# Tuning an antibody Fv against a Tolumonas PqqD family protein

The target is a PqqD family protein from Tolumonas, and the sequence used here may be just one domain of it. The site in question spans several strands, their connecting loops and an adjoining helical surface.

Target sequence: MFLVRNPDVPSTEMKGEHVVMDLVSGKYFSLQGTAGVIWQLLSSPHTEAELVTKLAQQYQLDEANCYHDTHPFLEQLLAKGLIVQRD

Starting Fv: VH: EVQLVESGAEVKKPGSSVKVSCMASGGRFSKPISSWVRQAPGQGLEWMGGIFPLFDIINYAQKFQGRVTITADASTSTVYMELSSLRSEDTAVYYCARGVPEEEGALYESNTLVWGQGTTVTVSS VL: QSALTQPASLSGSPGQSITISCSGSSSDIGGGNYVSWYQQHPGKAPKLIIYDVSKRPSGVSDRLSGSKSGTTASLTISGLQAEDEADYYCSSLARGLIWVFGGGTKLTVL

Computed backbone of the complex, before any changes:
């Protein structure tokens, strides 16, 4: 199961943050730091395991701890429709 | 804590134009959604239009289409509203309002608006 | 139907609770739209008191609460105080970054 940015949700990067806009609601979101890195990675499809492995390597973290921190954030992005699941 | 400061009160003749500025200080987001809302004496709030410079989006209320121009200057954190062909019914207080992202977990959402102090524009002959 | 509908005026006694209604279309209120409420005292700019239907900004009293059911949003003020005497506006951010406002409710505290 792959995660990827919702193609219907425009985003742009400015001054070290990613800004994502839901054109339907007019609401926008700012993603910074690790959240921004996850957003960059999801410009292409990734499984959650692939994301966790890449993040753990980049930040030199234990994978279990990285999963614990990353999973709730991915669920938040899914719930807000900012990312989607694909087979 | 974002603060918005609008330009000073103006007295204008019918047929002229007015340009009101709204400068932001504080806050971390340099190109937020910005709106202009006016309130005629004794009346309610009336949305005039808005701008989201980061995505090059500008929308105007139909009532003001063709008379209103909204622009932004990110380098000075200032948004402008220009209303042309002024009439006496354009006498109102003109407010700017800006979206201020509020943190929700690891996200910052555009959930709140901060309002300027208002600019009184009086149109009289 | 161009605006959100609010009662023009309401009154209550100190210590009582009141509820201000805000009705709109399914596209303005019912479709998952974010509803906000503003309080305006005479001569002052509007102040945000409720956002996202039911959330309070920092510094806003927990006496104020918001809700939504179907195409009607509601603002409830409990324990009325003299300072609550003001005009109240609901608003919705419609599709395409268009703001829609209610006509306002004048609240009198007797």
């Amino acid at each position: 199961m792959f995660l990827v940015r919702n193609p219907d949700v425009p985003s742009t990067e400015m001054k070290g943050e990613h800004v994502v806009m839901d054109l339907v609601s007019g609401k926008y979101f700012s993603l910074q730091g690790t959240a921004g890195v996850i957003w960059q990675l999801l410009s292409s499809p990734h499984t959650e395991a692939e994301l966790v492995t890449k993040l753990a390597q980049q930040y030199q973290l234990d994978e279990a701890n990285c999963y614990h921190d990353t999973h709730p954030f991915l669920e938040q992005l899914l719930a807000k429709g900012l990312i989607v699941q694909r087979d | 804590e974002v603060q918005l400061v609008e330009s000073g009160a103006e007295v204008k003749k019918p047929g002229s134009s007015v340009k009101v500025s709204c400068m932001a200080s504080g806050g971390r987001f340099s190109k937020p959604i910005s709106s202009w809302v006016r309130q005629a004496p004794g009346q309610g709030l009336e949305w005039m239009g808005g701008i989201f410079p980061l995505f090059d989006i500008i929308n105007y209320a139909q009532k003001f289409q063709g008379r209103v121009t909204i622009t932004a200057d990110a380098s000075t954190s200032t948004v402008y509203m220009e209303l042309s062909s002024l009439r006496s019914e354009d006498t109102a207080v003109y407010y700017c309002a800006r979206g201020v992202p509020e943190e929700e977990g690891a996200l910052y959402e555009s959930n709140t608006l901060v309002w300027g102090q208002g600019t009184t524009v009086t149109v009289s002959s | 139907q161009s605006a959100l509908t609010q009662p023009a005026s309401l009154s209550g006694s100190p210590g009582q609770s009141i509820t201000i209604s805000c009705s709109g279309s399914s596209s303005d209120i019912g479709g998952g739209n974010y509803v906000s409420w503003y309080q305006q005292h005479p001569g002052k700019a509007p102040k945000l008191i409720i956002y996202d239907v039911s959330k309070r900004p920092s510094g806003v009293s927990d006496r104020l609460s918001g809700s939504k059911s179907g195409t009607t949003a509601s603002l409830t003020i409990s324990g009325l105080q003299a300072e609550d005497e003001a005009d109240y506006y609901c608003s919705s951010l419609a599709r395409g970054l268009i703001w829609v406002f209610g006509g306002g409710t004048k609240l009198t505290v007797l």

Binder residues are marked HC (heavy chain) or LC (light chain), and numbering is sequential along each chain. All the structures and binding outcomes below come from a model, and none has been measured. Each mutant is built on the current lead and compared with it. The first lead is the starting Fv, which the model cannot dock with confidence.

## HC F55S and HC Y108M

HC F55S with HC Y108M is predicted to impair binding. Both remove an aromatic ring, in CDR-H2 and CDR-H3 respectively. Neither lead nor mutant has a reliable pose, so contacts cannot explain the drop, and the starting Fv stays.

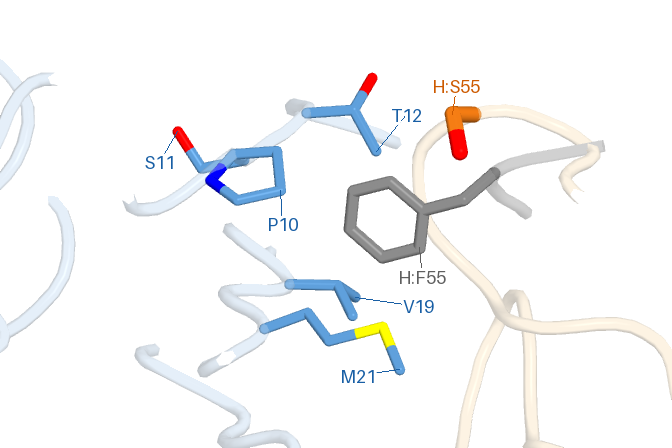
HC F55S with target Pro10, Ser11, Thr12, Val19 and Met21, showing the old side chain in gray, the new in orange and target residues in blue. Here and below, any dashes link polar atoms that lie close in one sampled model; a bond that most other predictions lack is treated as absent in the text.

## HC E104Q and HC L107I

HC E104Q plus HC L107I leaves predicted affinity about the same. These CDR-H3 substitutions remove a negative charge and move a branch point closer to the backbone. The pose remains uncertain, and neither is kept.

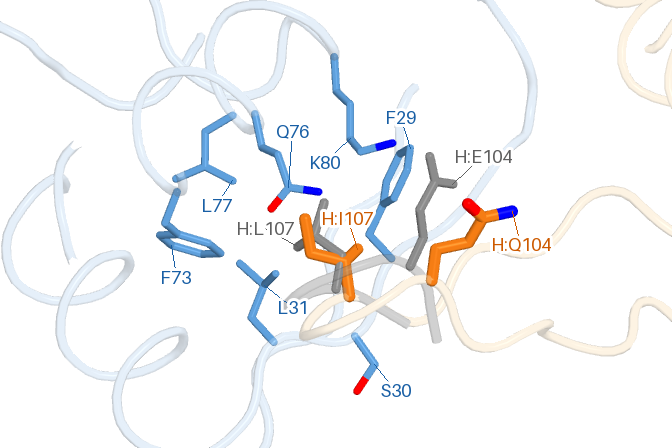
HC L107I and HC E104Q with target residues including Phe29, Phe73, Gln76 and Lys80.

## HC F55W, HC I57P and HC L107V

Combining HC F55W, HC I57P and HC L107V gives a mutant that is inferior by the score. CDR-H2 gains a larger ring and a backbone-constraining proline, while a CDR-H3 side chain shortens. Without a dependable pose the cause is unclear. All three are dropped.

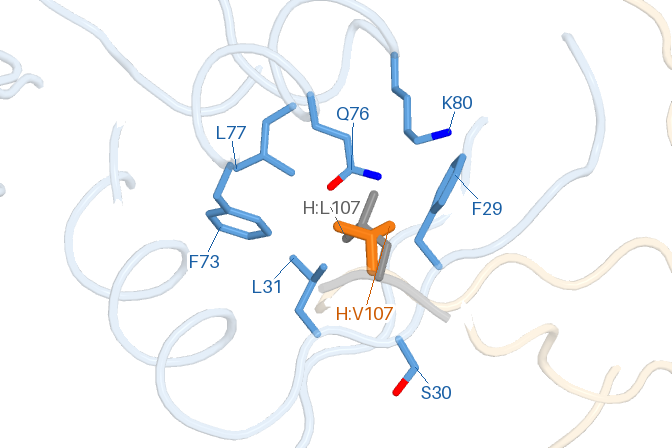
HC L107V with target residues including Phe29, Leu31, Phe73 and Leu77.

## HC L54P, HC F55H and LC I98V

With HC L54P, HC F55H and LC I98V, the Fv is predicted to bind more weakly, so the lead stands. Proline and histidine make CDR-H2 more constrained and more polar, and valine trims CDR-L3. No trustworthy contacts show which matters.

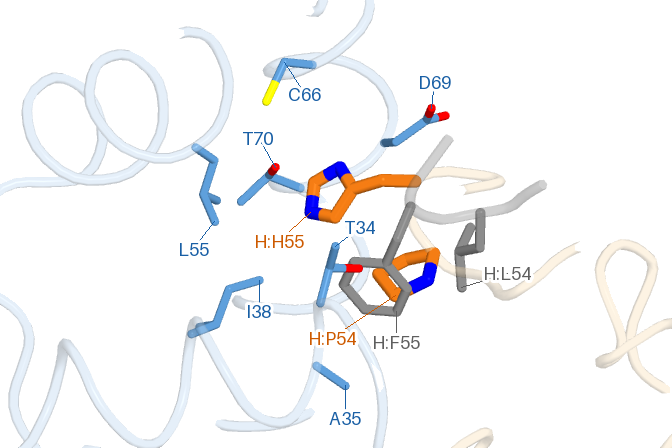
HC F55H and HC L54P, with the old binder overlaid on the new pose, beside target residues including Ala35, Ile38, Leu55 and Asp69.

## HC S30M, HC I33W and LC D52Y

HC S30M, HC I33W and LC D52Y together are predicted to be harmful. They add bulk to CDR-H1 and replace a CDR-L2 carboxylate with an aromatic ring. Docking is still too uncertain to suggest a reason, and the set is discarded.

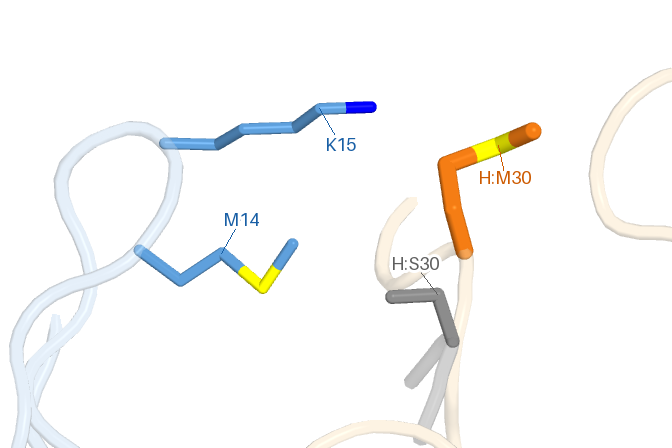
HC S30M with target Met14 and Lys15.

## HC I33T and HC L107S

For HC I33T with HC L107S, predicted affinity is lower. Both trade a hydrophobic side chain for a smaller hydroxyl-bearing one. Lost nonpolar surface could be the cause, but there is no firm pose to check that against. The lead is unchanged.

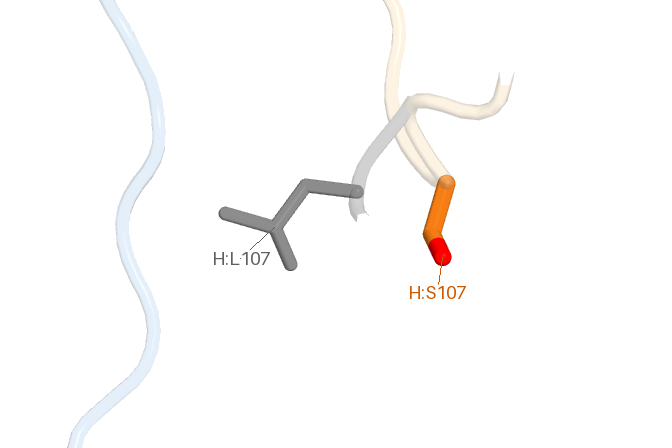
HC L107S, with the old binder overlaid on the new pose and no target residue near enough to draw.

## LC Y34H and LC R95P

LC Y34H paired with LC R95P is predicted to be harmless but brings no gain. CDR-L1 gets a smaller ring, and CDR-L3 swaps a positive charge for proline. The Fv still has no settled placement, and neither is adopted.

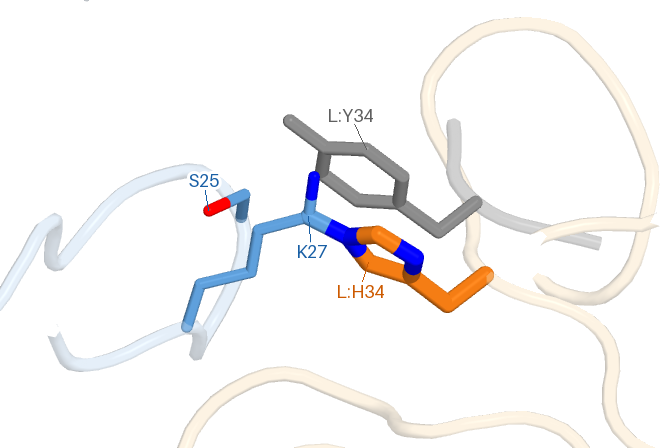
LC Y34H with target Ser25 and Lys27.

## LC Y34E and LC L97Q

LC Y34E and LC L97Q come out roughly level with the lead by the score. They make CDR-L1 and CDR-L3 more polar, but a tie between two uncertain poses says little about either position. Both are set aside.

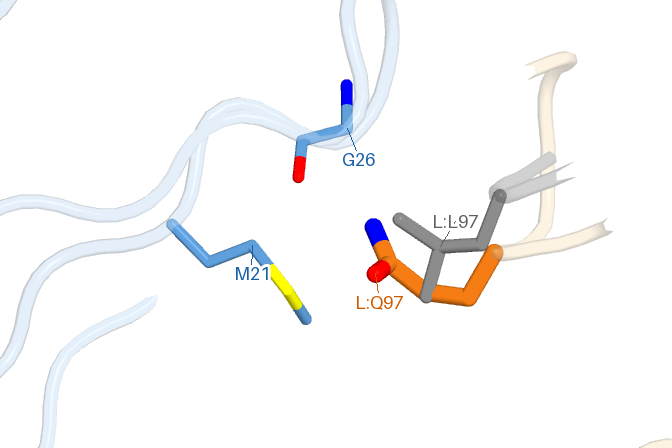
LC L97Q with target Met21 and Gly26.

## HC I33A, HC F55R and HC S110T

The combination of HC I33A, HC F55R and HC S110T, one in each HC loop, is predicted to impair binding and is dropped. Again there are no reliable contacts. Every mutant so far that replaces HC Ile33 or HC Phe55 has scored lower, which hints that they matter, although neither has been changed alone.

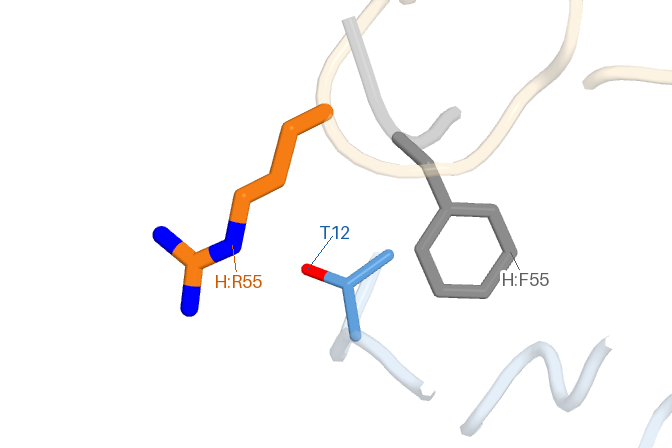
HC F55R, with the old binder overlaid on the new pose, beside target Thr12.

## HC L107M and LC L93S

HC L107M with LC L93S is predicted to improve binding, and this mutant becomes the current lead. There is now a confident pose. HC Met107, in CDR-H3, nestles against target Phe29, Phe73, Gln76, Leu77, Lys80 and Leu82, a largely hydrophobic patch where strand meets helix. LC Ser93, in CDR-L3, hydrogen-bonds to the backbone of target Ser25.

Methionine is long, flexible and unbranched, so it may fit this patch in a way that leucine, isoleucine, valine and serine cannot. LC Ser93 supplies a hydroxyl that leucine lacks. The two arrive together, so they share the credit.

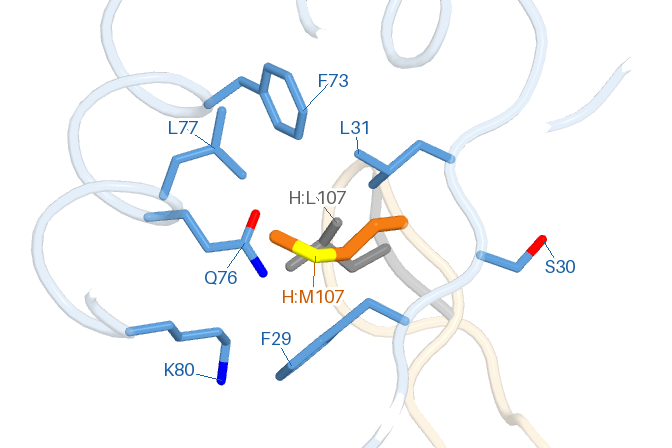
HC L107M with target residues including Phe29, Phe73, Gln76, Leu77 and Lys80.

## HC L54Y, HC E104D and LC L97I

HC L54Y, HC E104D and LC L97I make little difference to predicted affinity and are not kept. HC Leu54 lies against target Thr12, Met14 and Val19, whereas tyrosine retains only Val19. HC Asp104 preserves the backbone hydrogen bond with target Gln76 and adds a salt bridge to target Lys80. LC Leu97 rests on target Met21 and Gly26, but isoleucine only grazes Met21. The new ion pair may be offsetting the poorer packing.

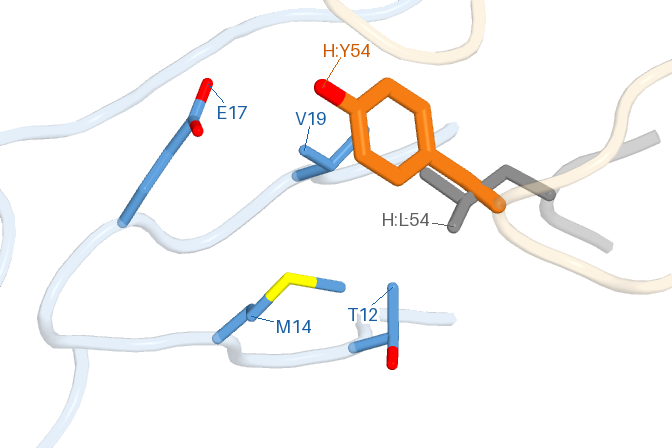
HC L54Y with target Thr12, Met14, Glu17 and Val19.

## HC G99L and LC R95K

With HC G99L and LC R95K, the Fv is predicted to bind much more tightly and takes over as the current lead. HC Gly99, at the base of CDR-H3, hardly reaches target Tyr28, while HC Leu99 makes a backbone hydrogen bond with it. LC Lys95 keeps the charge of arginine and, like it, just brushes target Leu23 and Val24.

Leucine restricts the backbone more than glycine does, which may steady the loop against the target strand. That makes HC G99L the likelier contributor, though no mutant separates the two.

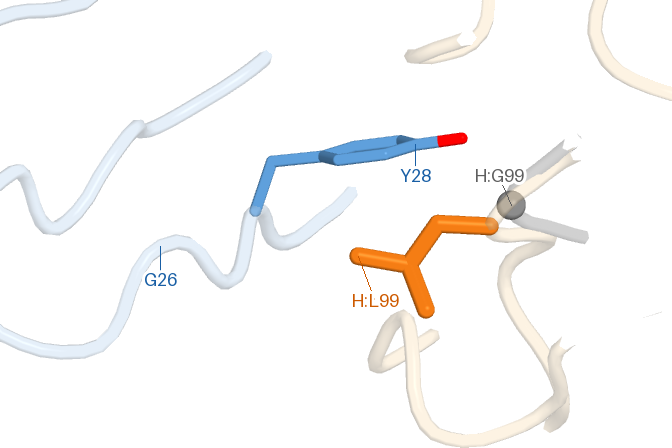
HC G99L with target Gly26 and Tyr28.

## HC L54I, HC N111R and HC L113F

HC L54I, HC N111R and HC L113F give a mutant that is superior by the score, and all three pass into the current lead. HC Ile54 covers target Thr12, Met14 and Val19 just as leucine does. HC Arg111 gives up asparagine's hydrogen bond to target Lys27 and puts a positive charge near that lysine, which would normally be unfavorable. Position 113 has no persistent target contact either way.

These local contacts do not explain the gain, but shifts elsewhere might. HC Leu99 now packs against target Tyr28, and HC Glu104 forms a salt bridge with target Lys80. HC Phe29 moves from target Val19 and Tyr28 to target Ser30, while LC Ser93 loses its hydrogen bond to target Ser25.

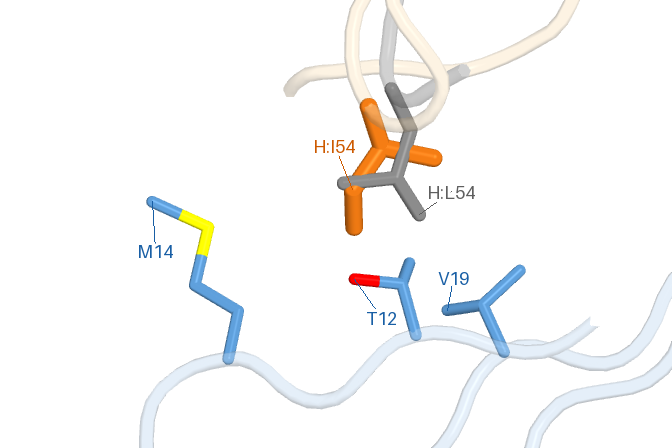
HC L54I with target Thr12, Met14 and Val19.

## HC Y108I and LC L97I

After HC Y108I and LC L97I, predicted affinity is far lower, and both are rejected. HC Ile108 keeps tyrosine's main-chain hydrogen bond with target Ser30 and even adds packing there. LC Ile97 again loosens the contact with target Met21. Elsewhere, HC Met107 loses target Leu82 and HC Phe29 regains target Tyr28.

LC L97I was tolerated in an earlier combination, so suspicion falls on HC Y108I, without proof. Tyrosine may help shape CDR-H3 and seat its neighbor HC Met107, which would also fit the drop in the mutant carrying HC Y108M.

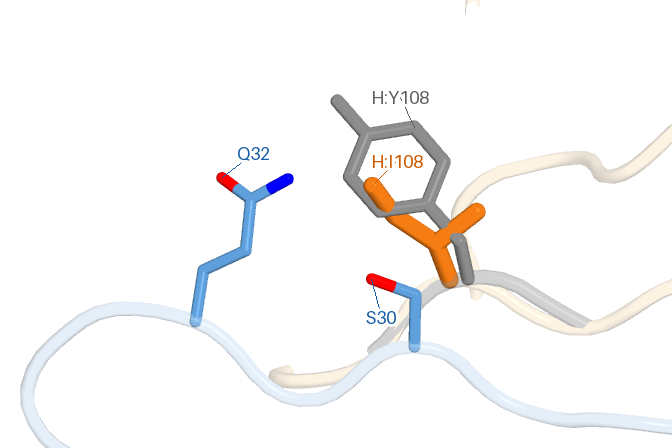
HC Y108I with target Ser30 and Gln32.

## HC S30R and LC D52E

HC S30R with LC D52E is predicted to be neutral, and the lead is retained. Neither serine nor arginine at HC position 30, in CDR-H1, holds a contact with the target. LC Glu52 keeps aspartate's salt bridge to target Lys27, suggesting that either length of acid can serve.

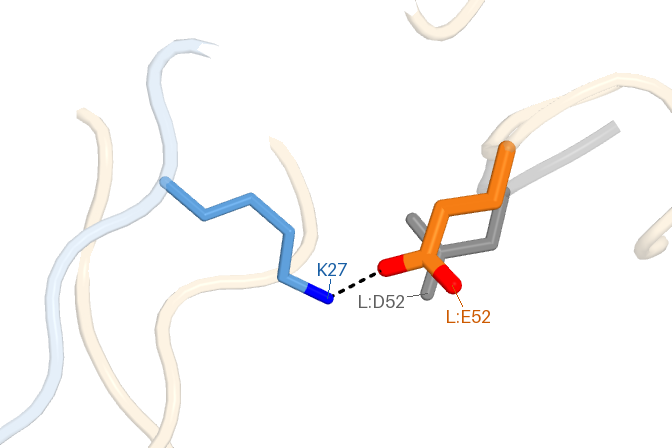
LC D52E with target Lys27.

## HC S30R and HC D56G

Pairing HC S30R with HC D56G leaves predicted binding essentially unchanged. Neither position engages the target consistently, before or after, which probably explains why the shift in charge goes unnoticed. Neither is carried forward.

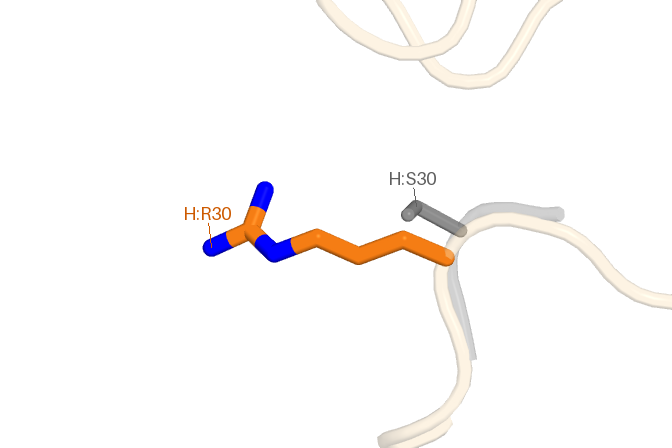
HC S30R, with no target residue close enough to show.

## HC S30R and LC G32L

HC S30R plus LC G32L is predicted to be harmless, with no benefit, and is not adopted. HC Arg30 again finds no steady partner. LC Gly32, in CDR-L1, only skims target Ser25, and leucine loses even that, so little seems to be at stake.

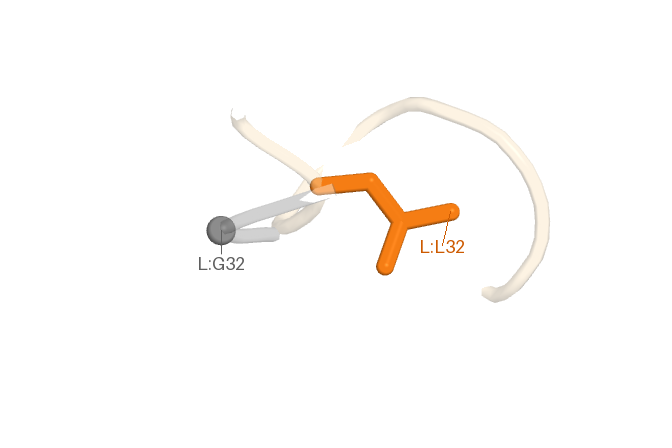
LC G32L, with no target residue within drawing range.

## HC S30R, HC A106P and LC G32L

The mutant with HC S30R, HC A106P and LC G32L is predicted to bind more weakly and is discarded. The previous mutant differs only in lacking HC A106P, so the proline appears responsible.

HC Arg30 and LC Leu32 still make no lasting contact, and HC Pro106 sits against target Phe73 as alanine does. However, HC Met107 loses target Leu82, and HC Phe29 shifts from target Ser30 back to Val19 and Tyr28. Proline's ring may bend CDR-H3 enough to unsettle the adjacent methionine.

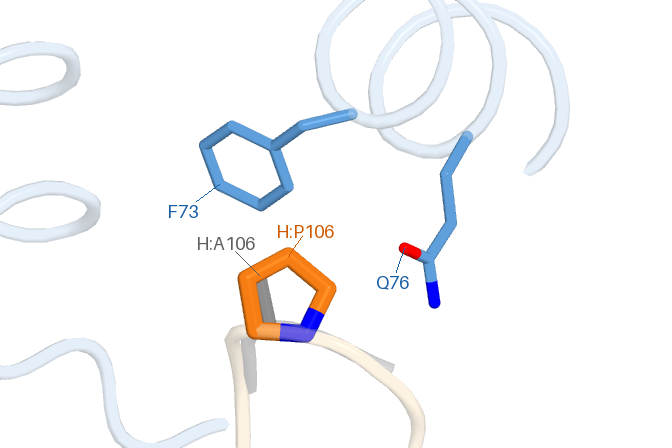
HC A106P with target Phe73 and Gln76.

## The resulting Fv

The best design carries HC L54I, G99L, L107M, N111R and L113F, plus LC L93S and R95K. It is far superior to the start by the score, and its modelled interface is confident.

Final Fv: VH: EVQLVESGAEVKKPGSSVKVSCMASGGRFSKPISSWVRQAPGQGLEWMGGIFPIFDIINYAQKFQGRVTITADASTSTVYMELSSLRSEDTAVYYCARLVPEEEGAMYESRTFVWGQGTTVTVSS VL: QSALTQPASLSGSPGQSITISCSGSSSDIGGGNYVSWYQQHPGKAPKLIIYDVSKRPSGVSDRLSGSKSGTTASLTISGLQAEDEADYYCSSSAKGLIWVFGGGTKLTVL

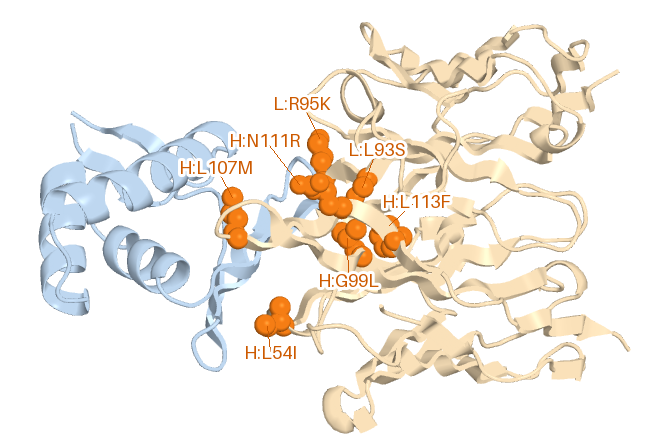
The whole final complex, with the target pale blue, the binder pale orange and side chains that differ from the start as orange spheres.

## What this target wants from a binder

The predictions favor an interface centered on CDR-H3. HC position 107 suits a flexible hydrophobe, with methionine filling the patch around target Phe29, Phe73, Leu77 and Leu82. On either side, HC Ala106 meets target Phe73 and HC Tyr108 bonds to the main chain of target Ser30. HC Ser110 pairs with the backbone of target Tyr28, whose ring is surrounded by HC Ile33, Phe52, Leu99 and Pro101.

The strand surface is best matched by nonpolar side chains. HC Ile54 and Phe55 cover target Thr12 and Val19, while HC Phe52, Phe55, Ile57 and LC Leu97 gather around target Met21. The target's lysines call for acids: HC Glu104 pairs with Lys80, LC Asp52 with Lys27, and HC Glu109 with both. HC Arg111 is better read as tolerated near target Lys27 than as a feature to copy.

The predictions argue against proline at HC position 106 and, less directly, against replacing HC Tyr108, Phe55 or Ile33. Substitutions at the rim, at HC positions 30 and 56 or LC position 32, offer no computed gain.